# Mutating a nanobody against a DUF1653 protein

The target was a DUF1653 domain-containing protein from Faecalibaculum rodentium, possibly just one domain of it: MKRELHVGRGYKHFCGKTYIPQKVVRNADNPEQLMVVYCYPNAGEWWVRSLDEFMSEVDHDKYPYVKQKYRFECAEDEEQE

The starting binder was a nanobody (VHH): QVQLVESGGGSVQPGGSLRLSCVVSGYTSSIAIMGWFRQVPGKGLEWVSGIYIGNGNTYYADSVKGRFTISQDNAKNTVYLQMNSLKPEDTAMYYCAADVLRGGHLDPERYWGKGTQVTVSS

Here is the predicted structure of the unmutated complex.
């Protein structure tokens, strides 16, 4: 099943922190690569990461205690299971 | 920056108990998860137990569930592993680990202690 990114929704990282994707942008040097701009809900710090990485699954061999399937999960991910 | 010191290992007969401690120092406010791993010589590293520092939720490998209890004392920056009903198969070097998630990183950085030996034998 293909996940969709929901801009403006809270995404919980499996370590407990929540981030909010603000925009999906193109990498000017590789325009087919989509990037996600995201931040904390109440902080000014902003990060960018490829869409594929942001939407990736947890490495459960390394983190066997983690119940989340995806590194960053929102409510829609839980509904689609 | 994060330093982990384990203690409490030793030798015990089957059915006995030991309590491991992991004292954490340095940049402790950034630690999201603490855990215990163990290794028997010649075998891979096995996850034993973990605890989310913020909410206190605990998790256990099936092989230790019901016998081991992980806990924290945030005032002392210490995580404990109470090991009851010990079996010879629990013999291993036990390592404390801390997972620190910085900023917008994809995965946490994991820090390790040097280990403490647990030996269960008659």

Residues are numbered sequentially along each chain, not by an antibody scheme. Every structure and every claim about binding here comes from computation, not measurement.

The site combined strand residues of the target (H13, K17, Y19, Y38, R49), helical E53, and loop residues including F14, C15, K62 through K67, and R71. The nanobody's CDR3 ran across most of it, while CDR1, CDR2 and the framework gathered around the target's C15 and Y65. Each variant carried one mutation, always in the nanobody, and was compared with the parent sequence, meaning the best design up to that point.

1. D99E lengthened an acidic CDR3 residue that hydrogen-bonded to the target's Y65. The mutation was predicted to strengthen binding, and the variant became the parent sequence. E99 kept the hydrogen bond and also packed against the target's Y63 and Y65. The extra methylene probably let it lie against the rings while still presenting its carboxylate.

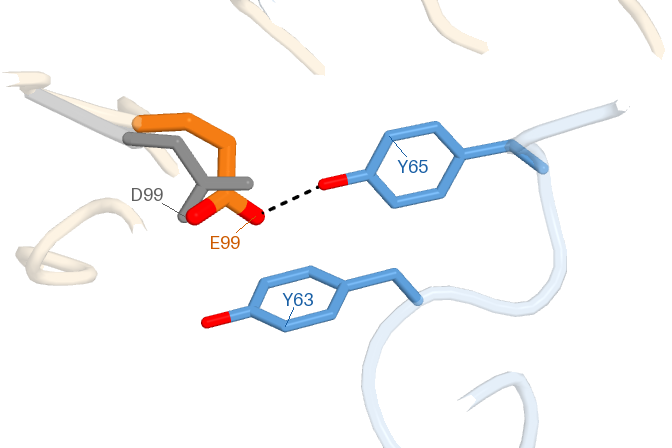
D99E beside the target's Y63 and Y65, with the old side chain in gray, the new one in orange and target residues in blue. Only one of the repeated predictions is pictured each time, with dashes for its possible hydrogen bonds; the text goes by what most predictions agree on, which may be fewer bonds.

2. D107M replaced a CDR3 aspartate that packed against the target's Y63 and R71 and formed a salt bridge with R71. This variant was far less likely to bind, by the model, and it had no reliable pose from which to read contacts. A longer, nonpolar side chain plausibly fitted badly in a spot suited to a compact acid.

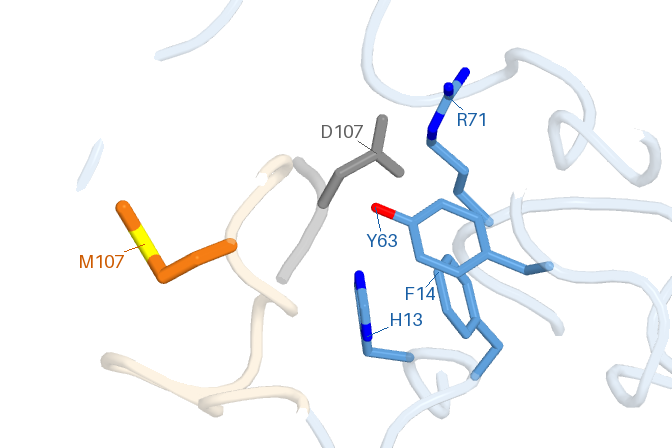
D107M laid onto the parent's pose, with the target's H13, F14, Y63 and R71.

3. G103T added a side chain to a CDR3 glycine whose backbone hydrogen-bonded to the target's W47. The change was computed to be unfavorable. T103 hydrogen-bonded to the target's K17 and packed against Y40 and W47, but the backbone bond was gone. Glycine may allow a loop shape worth more than those new contacts.

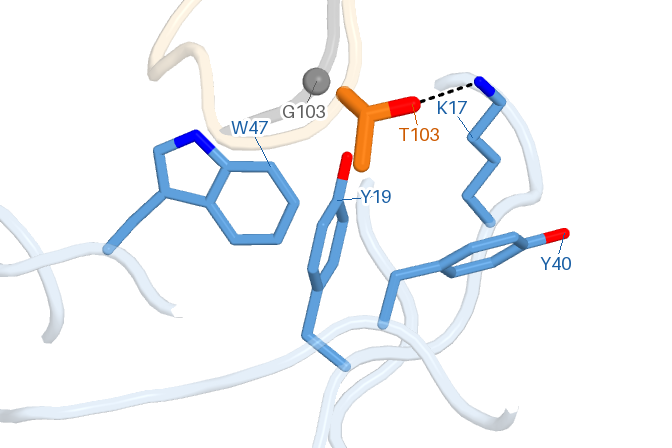
G103T with the target's K17, Y19, Y40 and W47.

4. P108M swapped out a CDR3 proline that rested against the target's F14, C15 and Y63, with a backbone hydrogen bond to Y63. Binding was predicted to weaken. Methionine kept all these contacts, but the nanobody's D107 stopped packing on R71 and G103 lost its bond to the target's W47. Proline's rigid ring probably helped position the rest of the loop.

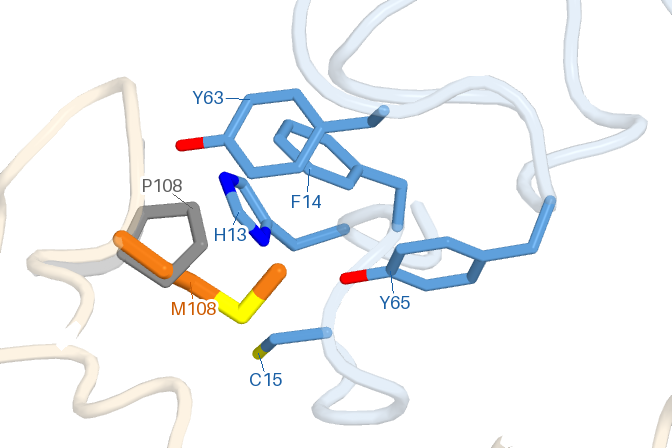
P108M with the target's H13, F14, C15, Y63 and Y65.

5. L106P altered a CDR3 leucine that packed against the target's R49, E53 and R71 and hydrogen-bonded through its backbone to H13. It was computed to be strongly unfavorable. Proline retained all but the R71 contact, while the nanobody's G104 lost backbone bonds to Y19 and R49, and G103 switched from the target's W47 to Y19. Leucine's reach was likely needed to cover the nonpolar stems of these charged residues, and proline may also have distorted the loop.

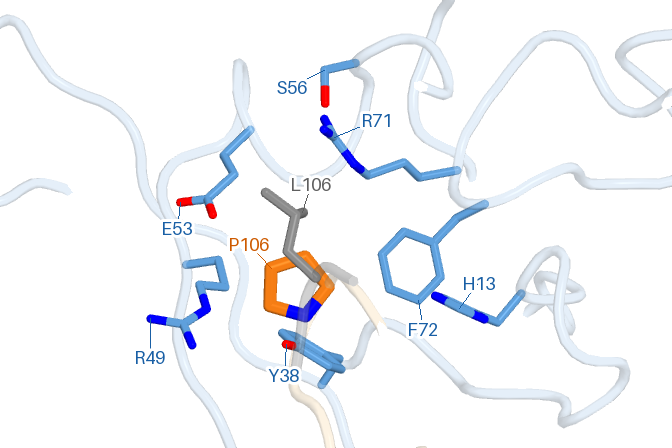
L106P with the target's H13, Y38, R49, E53, S56, R71 and F72.

6. R102V changed a CDR3 arginine that only grazed the target's Y19. The variant was less likely to bind, by the model. Valine made no consistent target contact, G104 lost its backbone bond to Y19, and G103 traded the target's W47 for Y19. Direct contacts explain little here, though a β-branched residue might have altered the loop's preferred shape.

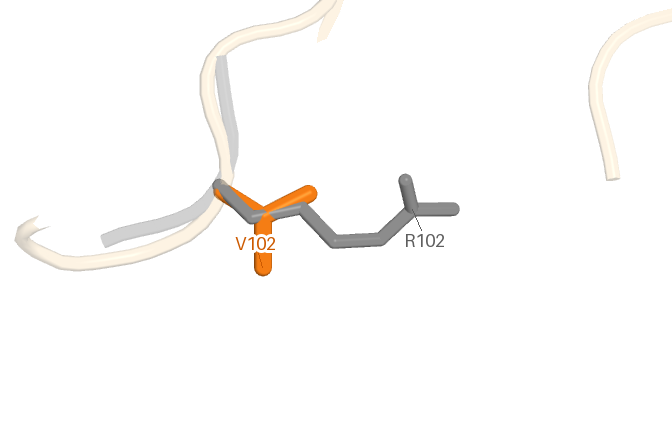
R102V, with no target residue near enough to be drawn.

7. L101V shortened a CDR3 leucine that lay against the target's H13 and C15. This was predicted to weaken binding. Valine touched C15 and K17 but no longer H13, suggesting that the position needed a side chain long enough to reach the histidine.

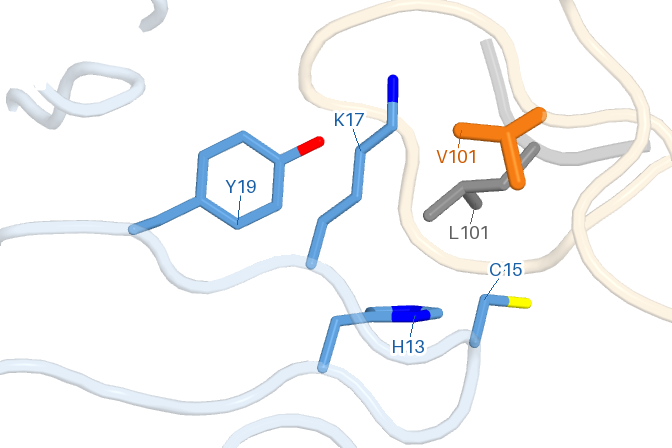
L101V with the target's H13, C15, K17 and Y19.

8. L101F put an aromatic ring in place of the same leucine, again over the target's H13 and C15. Predicted binding was about unchanged, and the parent sequence kept its leucine. Phenylalanine held both contacts and added K17 and Y19, while G103 lost its bond to the target's W47. The spot seemed to tolerate extra bulk without rewarding it.

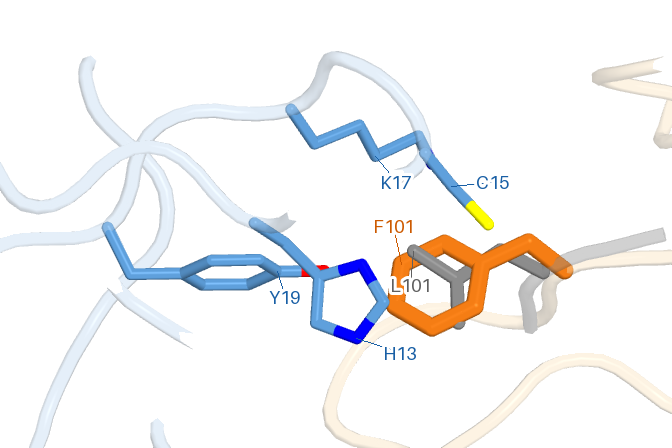
L101F with the target's H13, C15, K17 and Y19.

9. L106T placed a small polar residue where leucine had packed against the target's R49, E53 and R71. The model made this variant much less likely to bind. Threonine kept the backbone bond to H13 and the packing on R49 and E53, and it added a hydrogen bond to E53 and contact with F72. Like proline, however, it lost R71, and G103 also lost its bond to the target's W47. A new polar bond apparently could not replace leucine's nonpolar bulk.

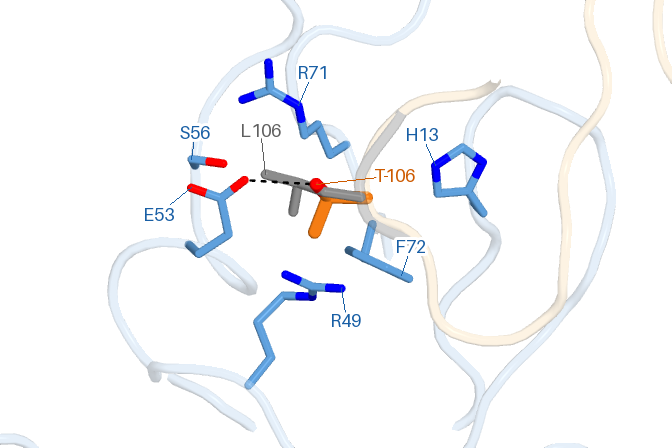
L106T with the target's H13, R49, E53, S56, R71 and F72.

10. D107E lengthened the aspartate that sat against the target's Y63 and paired with R71. The mutation was computed to be unfavorable, even though glutamate kept those contacts and added a salt bridge to K62 and a hydrogen bond to Y63. Next door, P108 lost its backbone bond to Y63. Farther off, L101 gained K17, G103 moved from the target's W47 to Y19, and G104 let go of Y19. The longer acid probably nudged the loop out of its better fit.

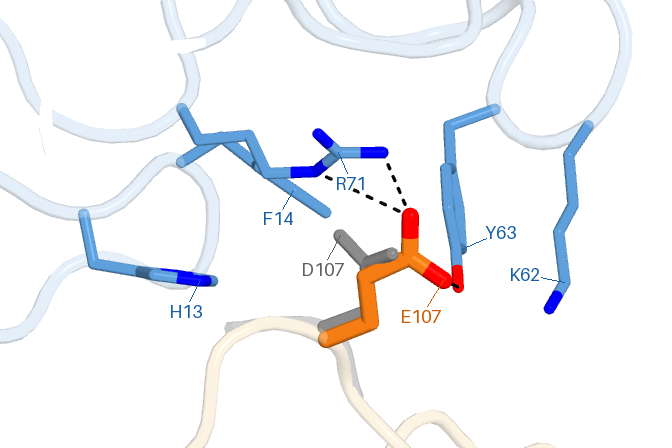
D107E with the target's H13, F14, K62, Y63 and R71.

11. H105R replaced a CDR3 histidine that made only glancing contact with the target's H13, R49 and F72. The variant was more likely to bind, by the model, and became the parent sequence, now carrying D99E and H105R. Arginine touched the same residues just as lightly. Elsewhere, L101 gained packing on K17 and Y19, G103 shifted its backbone bond from the target's W47 to Y19, and G104 lost Y19. The benefit may have been indirect, but similar shifts accompanied D107E, so the contacts do not settle the cause.

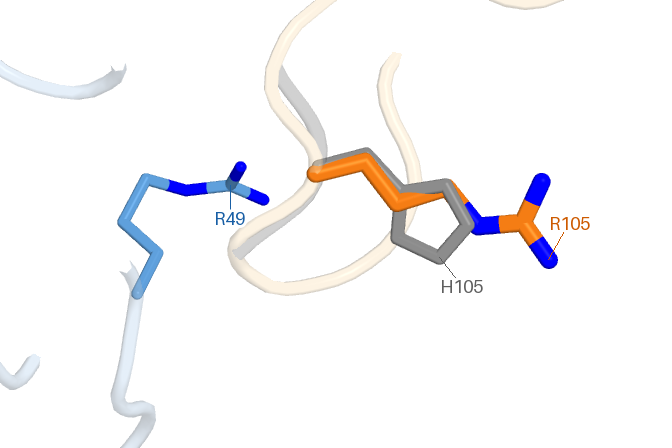
H105R with the target's R49.

12. L106P was tried on the new parent sequence, where leucine still packed against the target's R49, E53 and R71. It was predicted to weaken binding sharply. As before, proline lost R71 and G104 lost its backbone bond to R49, and this time L101 also came away from K17 and Y19. The repeat supported the idea that leucine both filled this spot and helped seat the loop.

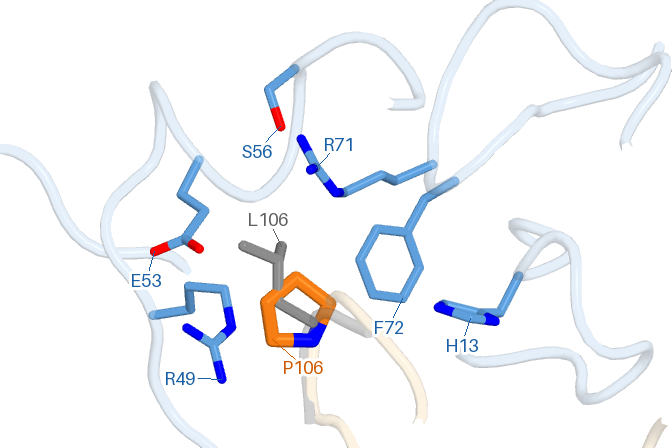
L106P with the target's H13, R49, E53, S56, R71 and F72.

13. E99G removed the side chain that packed against the target's Y63 and Y65 and hydrogen-bonded to Y65. The result was computed to be highly unfavorable, and the model could not place the nanobody with confidence. Losing the hold on the tyrosines, along with added flexibility at the base of CDR3, was the likely cause.

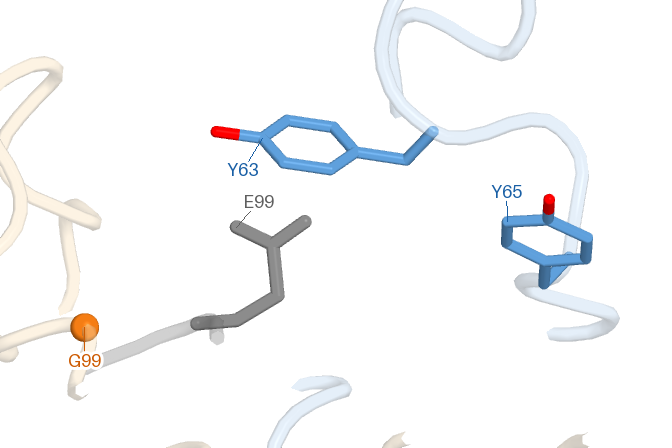
E99G with the target's Y63 and Y65.

14. D107A trimmed the aspartate that met the target's Y63 and R71 down to a methyl group. Binding was predicted to weaken. Alanine formed no salt bridge and only brushed H13, Y63 and R71. L106 gained a backbone bond to R71, but E99 and P108 lost contacts with Y63, and L101 lost Y19. The charge evidently helped, although the milder outcome than with methionine suggested that nonpolar bulk carried a cost of its own.

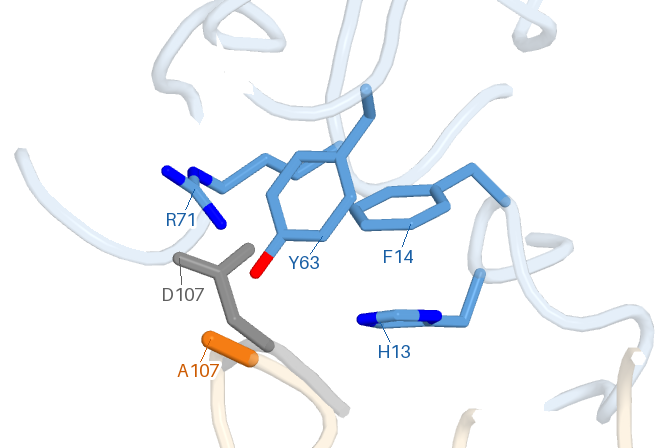
D107A with the target's H13, F14, Y63 and R71.

15. A32V enlarged a CDR1 alanine that sat against the target's C15. By the model, the variant was less likely to bind. Valine touched C15 and gained no other partner, while the nanobody's L101 lost its packing on Y19. The added methyl groups may have crowded CDR3, which also rested on C15.

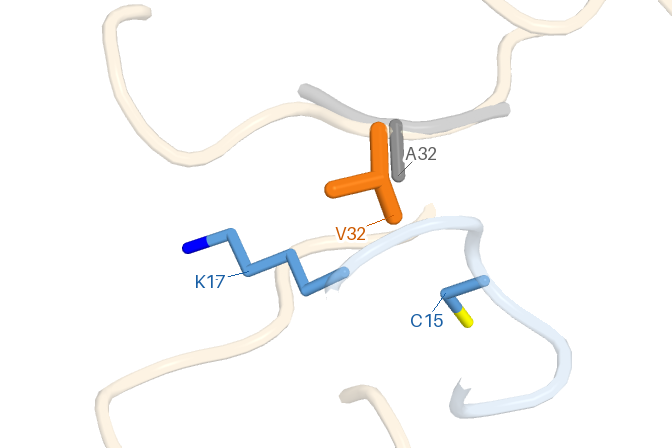
A32V with the target's C15 and K17.

16. G103L put a large nonpolar side chain on the glycine, whose backbone now hydrogen-bonded to the target's Y19 and Y40. This was computed to be unfavorable. Leucine packed against the target's K17, Y19, Y40 and W47, and G104 gained a bond to Y19. However, position 103 lost its backbone bonds, and L101 lost its backbone bond to K17 and its packing on K17 and Y19. As with threonine, side-chain contacts seemed a poor trade for the backbone's close approach.

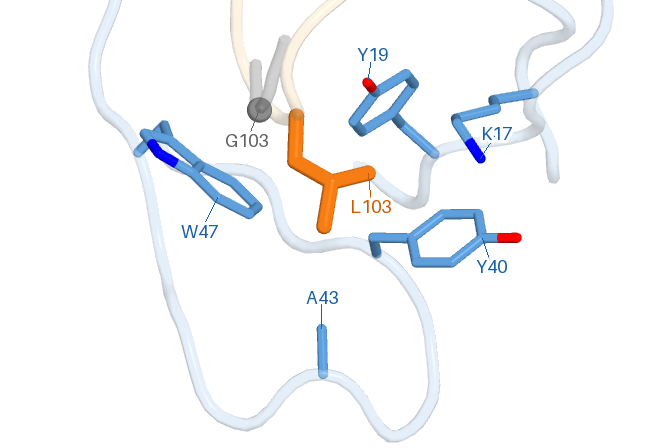
G103L with the target's K17, Y19, Y40, A43 and W47.

17. D107F introduced an aromatic ring where aspartate had packed against the target's Y63 and formed the salt bridge with R71. A large drop in binding was predicted, and no trustworthy pose emerged. Phenylalanine might in principle stack with tyrosine or arginine, but like methionine it removed the charge and added bulk, a combination this position appeared to tolerate especially poorly.

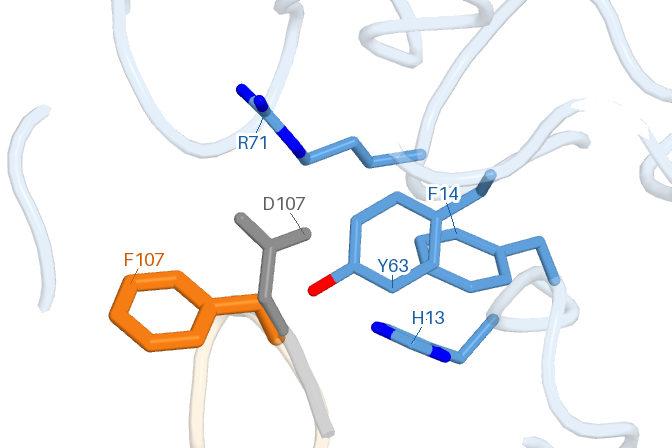
D107F with the target's H13, F14, Y63 and R71.

18. R110F replaced a CDR3 arginine that hydrogen-bonded to the backbone of the target's K62. The variant was far less likely to bind, by the model. Phenylalanine could not make that bond and packed on Y63 instead. Meanwhile E99 lost its packing on Y63, and P108 and G103 lost backbone bonds to Y63 and Y19, respectively. The ring probably disturbed the arrangement around Y63 while giving up a useful polar anchor.

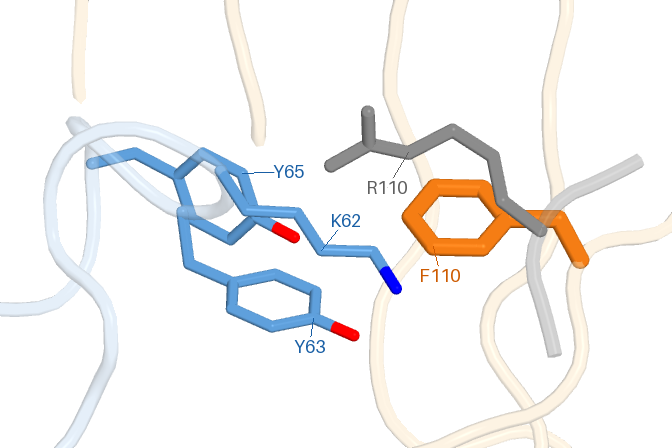
R110F with the target's K62, Y63 and Y65.

19. P108M was tried on the current parent sequence, where proline still lay against the target's F14, C15 and Y63. It was again computed to be unfavorable. Methionine preserved the local contacts, but D107 once more lost its packing on R71, E99 lost Y63 and L101 lost its packing on K17. This reinforced the inference that proline organized its neighbors.

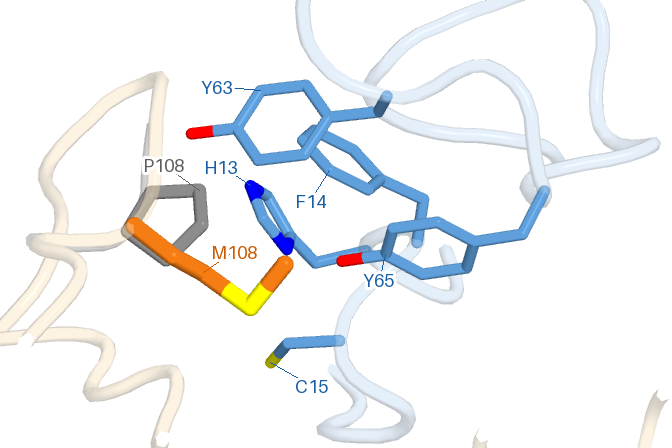
P108M with the target's H13, F14, C15, Y63 and Y65.

The best design carried D99E and H105R. It had a confidently modelled interface and was predicted to bind more strongly than the starting nanobody.

Its sequence was: QVQLVESGGGSVQPGGSLRLSCVVSGYTSSIAIMGWFRQVPGKGLEWVSGIYIGNGNTYYADSVKGRFTISQDNAKNTVYLQMNSLKPEDTAMYYCAAEVLRGGRLDPERYWGKGTQVTVSS

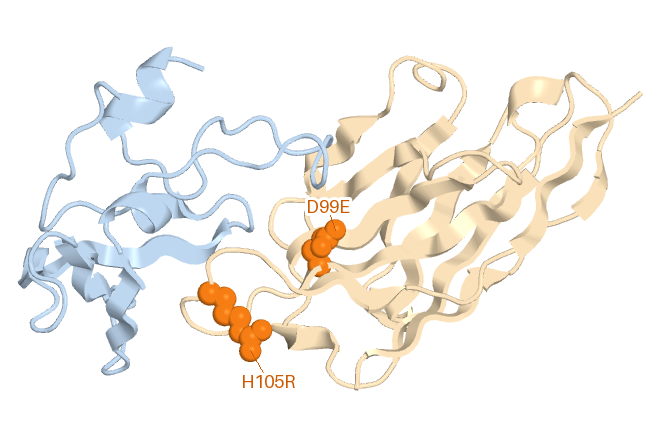
The final complex, with the target in pale blue, the nanobody in pale orange and the side chains that differ from the start as orange spheres.

For this target, the predictions favored a CDR3 that combined a few well-fitted side chains with close backbone contact. Around the target's K62, Y63, Y65 and R71, they favored polar groups of the right length: glutamate at nanobody position 99, aspartate at 107 and arginine at 110. They preferred leucine at 106 against the target's R49, E53 and R71, proline at 108 against F14, C15 and Y63, and leucine or phenylalanine at 101 to reach H13.

Small residues were preferred at nanobody positions 103 (glycine) and 32 (alanine). Arginine beat histidine at 105 and valine at 102, for reasons the contacts left unclear. The nanobody's I33, W47, Y52, Y59 and G104 also met the target but were never varied.

The predictions argued most strongly against proline or threonine at 106, bulky nonpolar residues at 107, glycine at 99 and phenylalanine at 110. Extra contacts alone were a poor guide, since several mutations gained them while disturbing the loop's backbone hydrogen bonds and were predicted to weaken binding.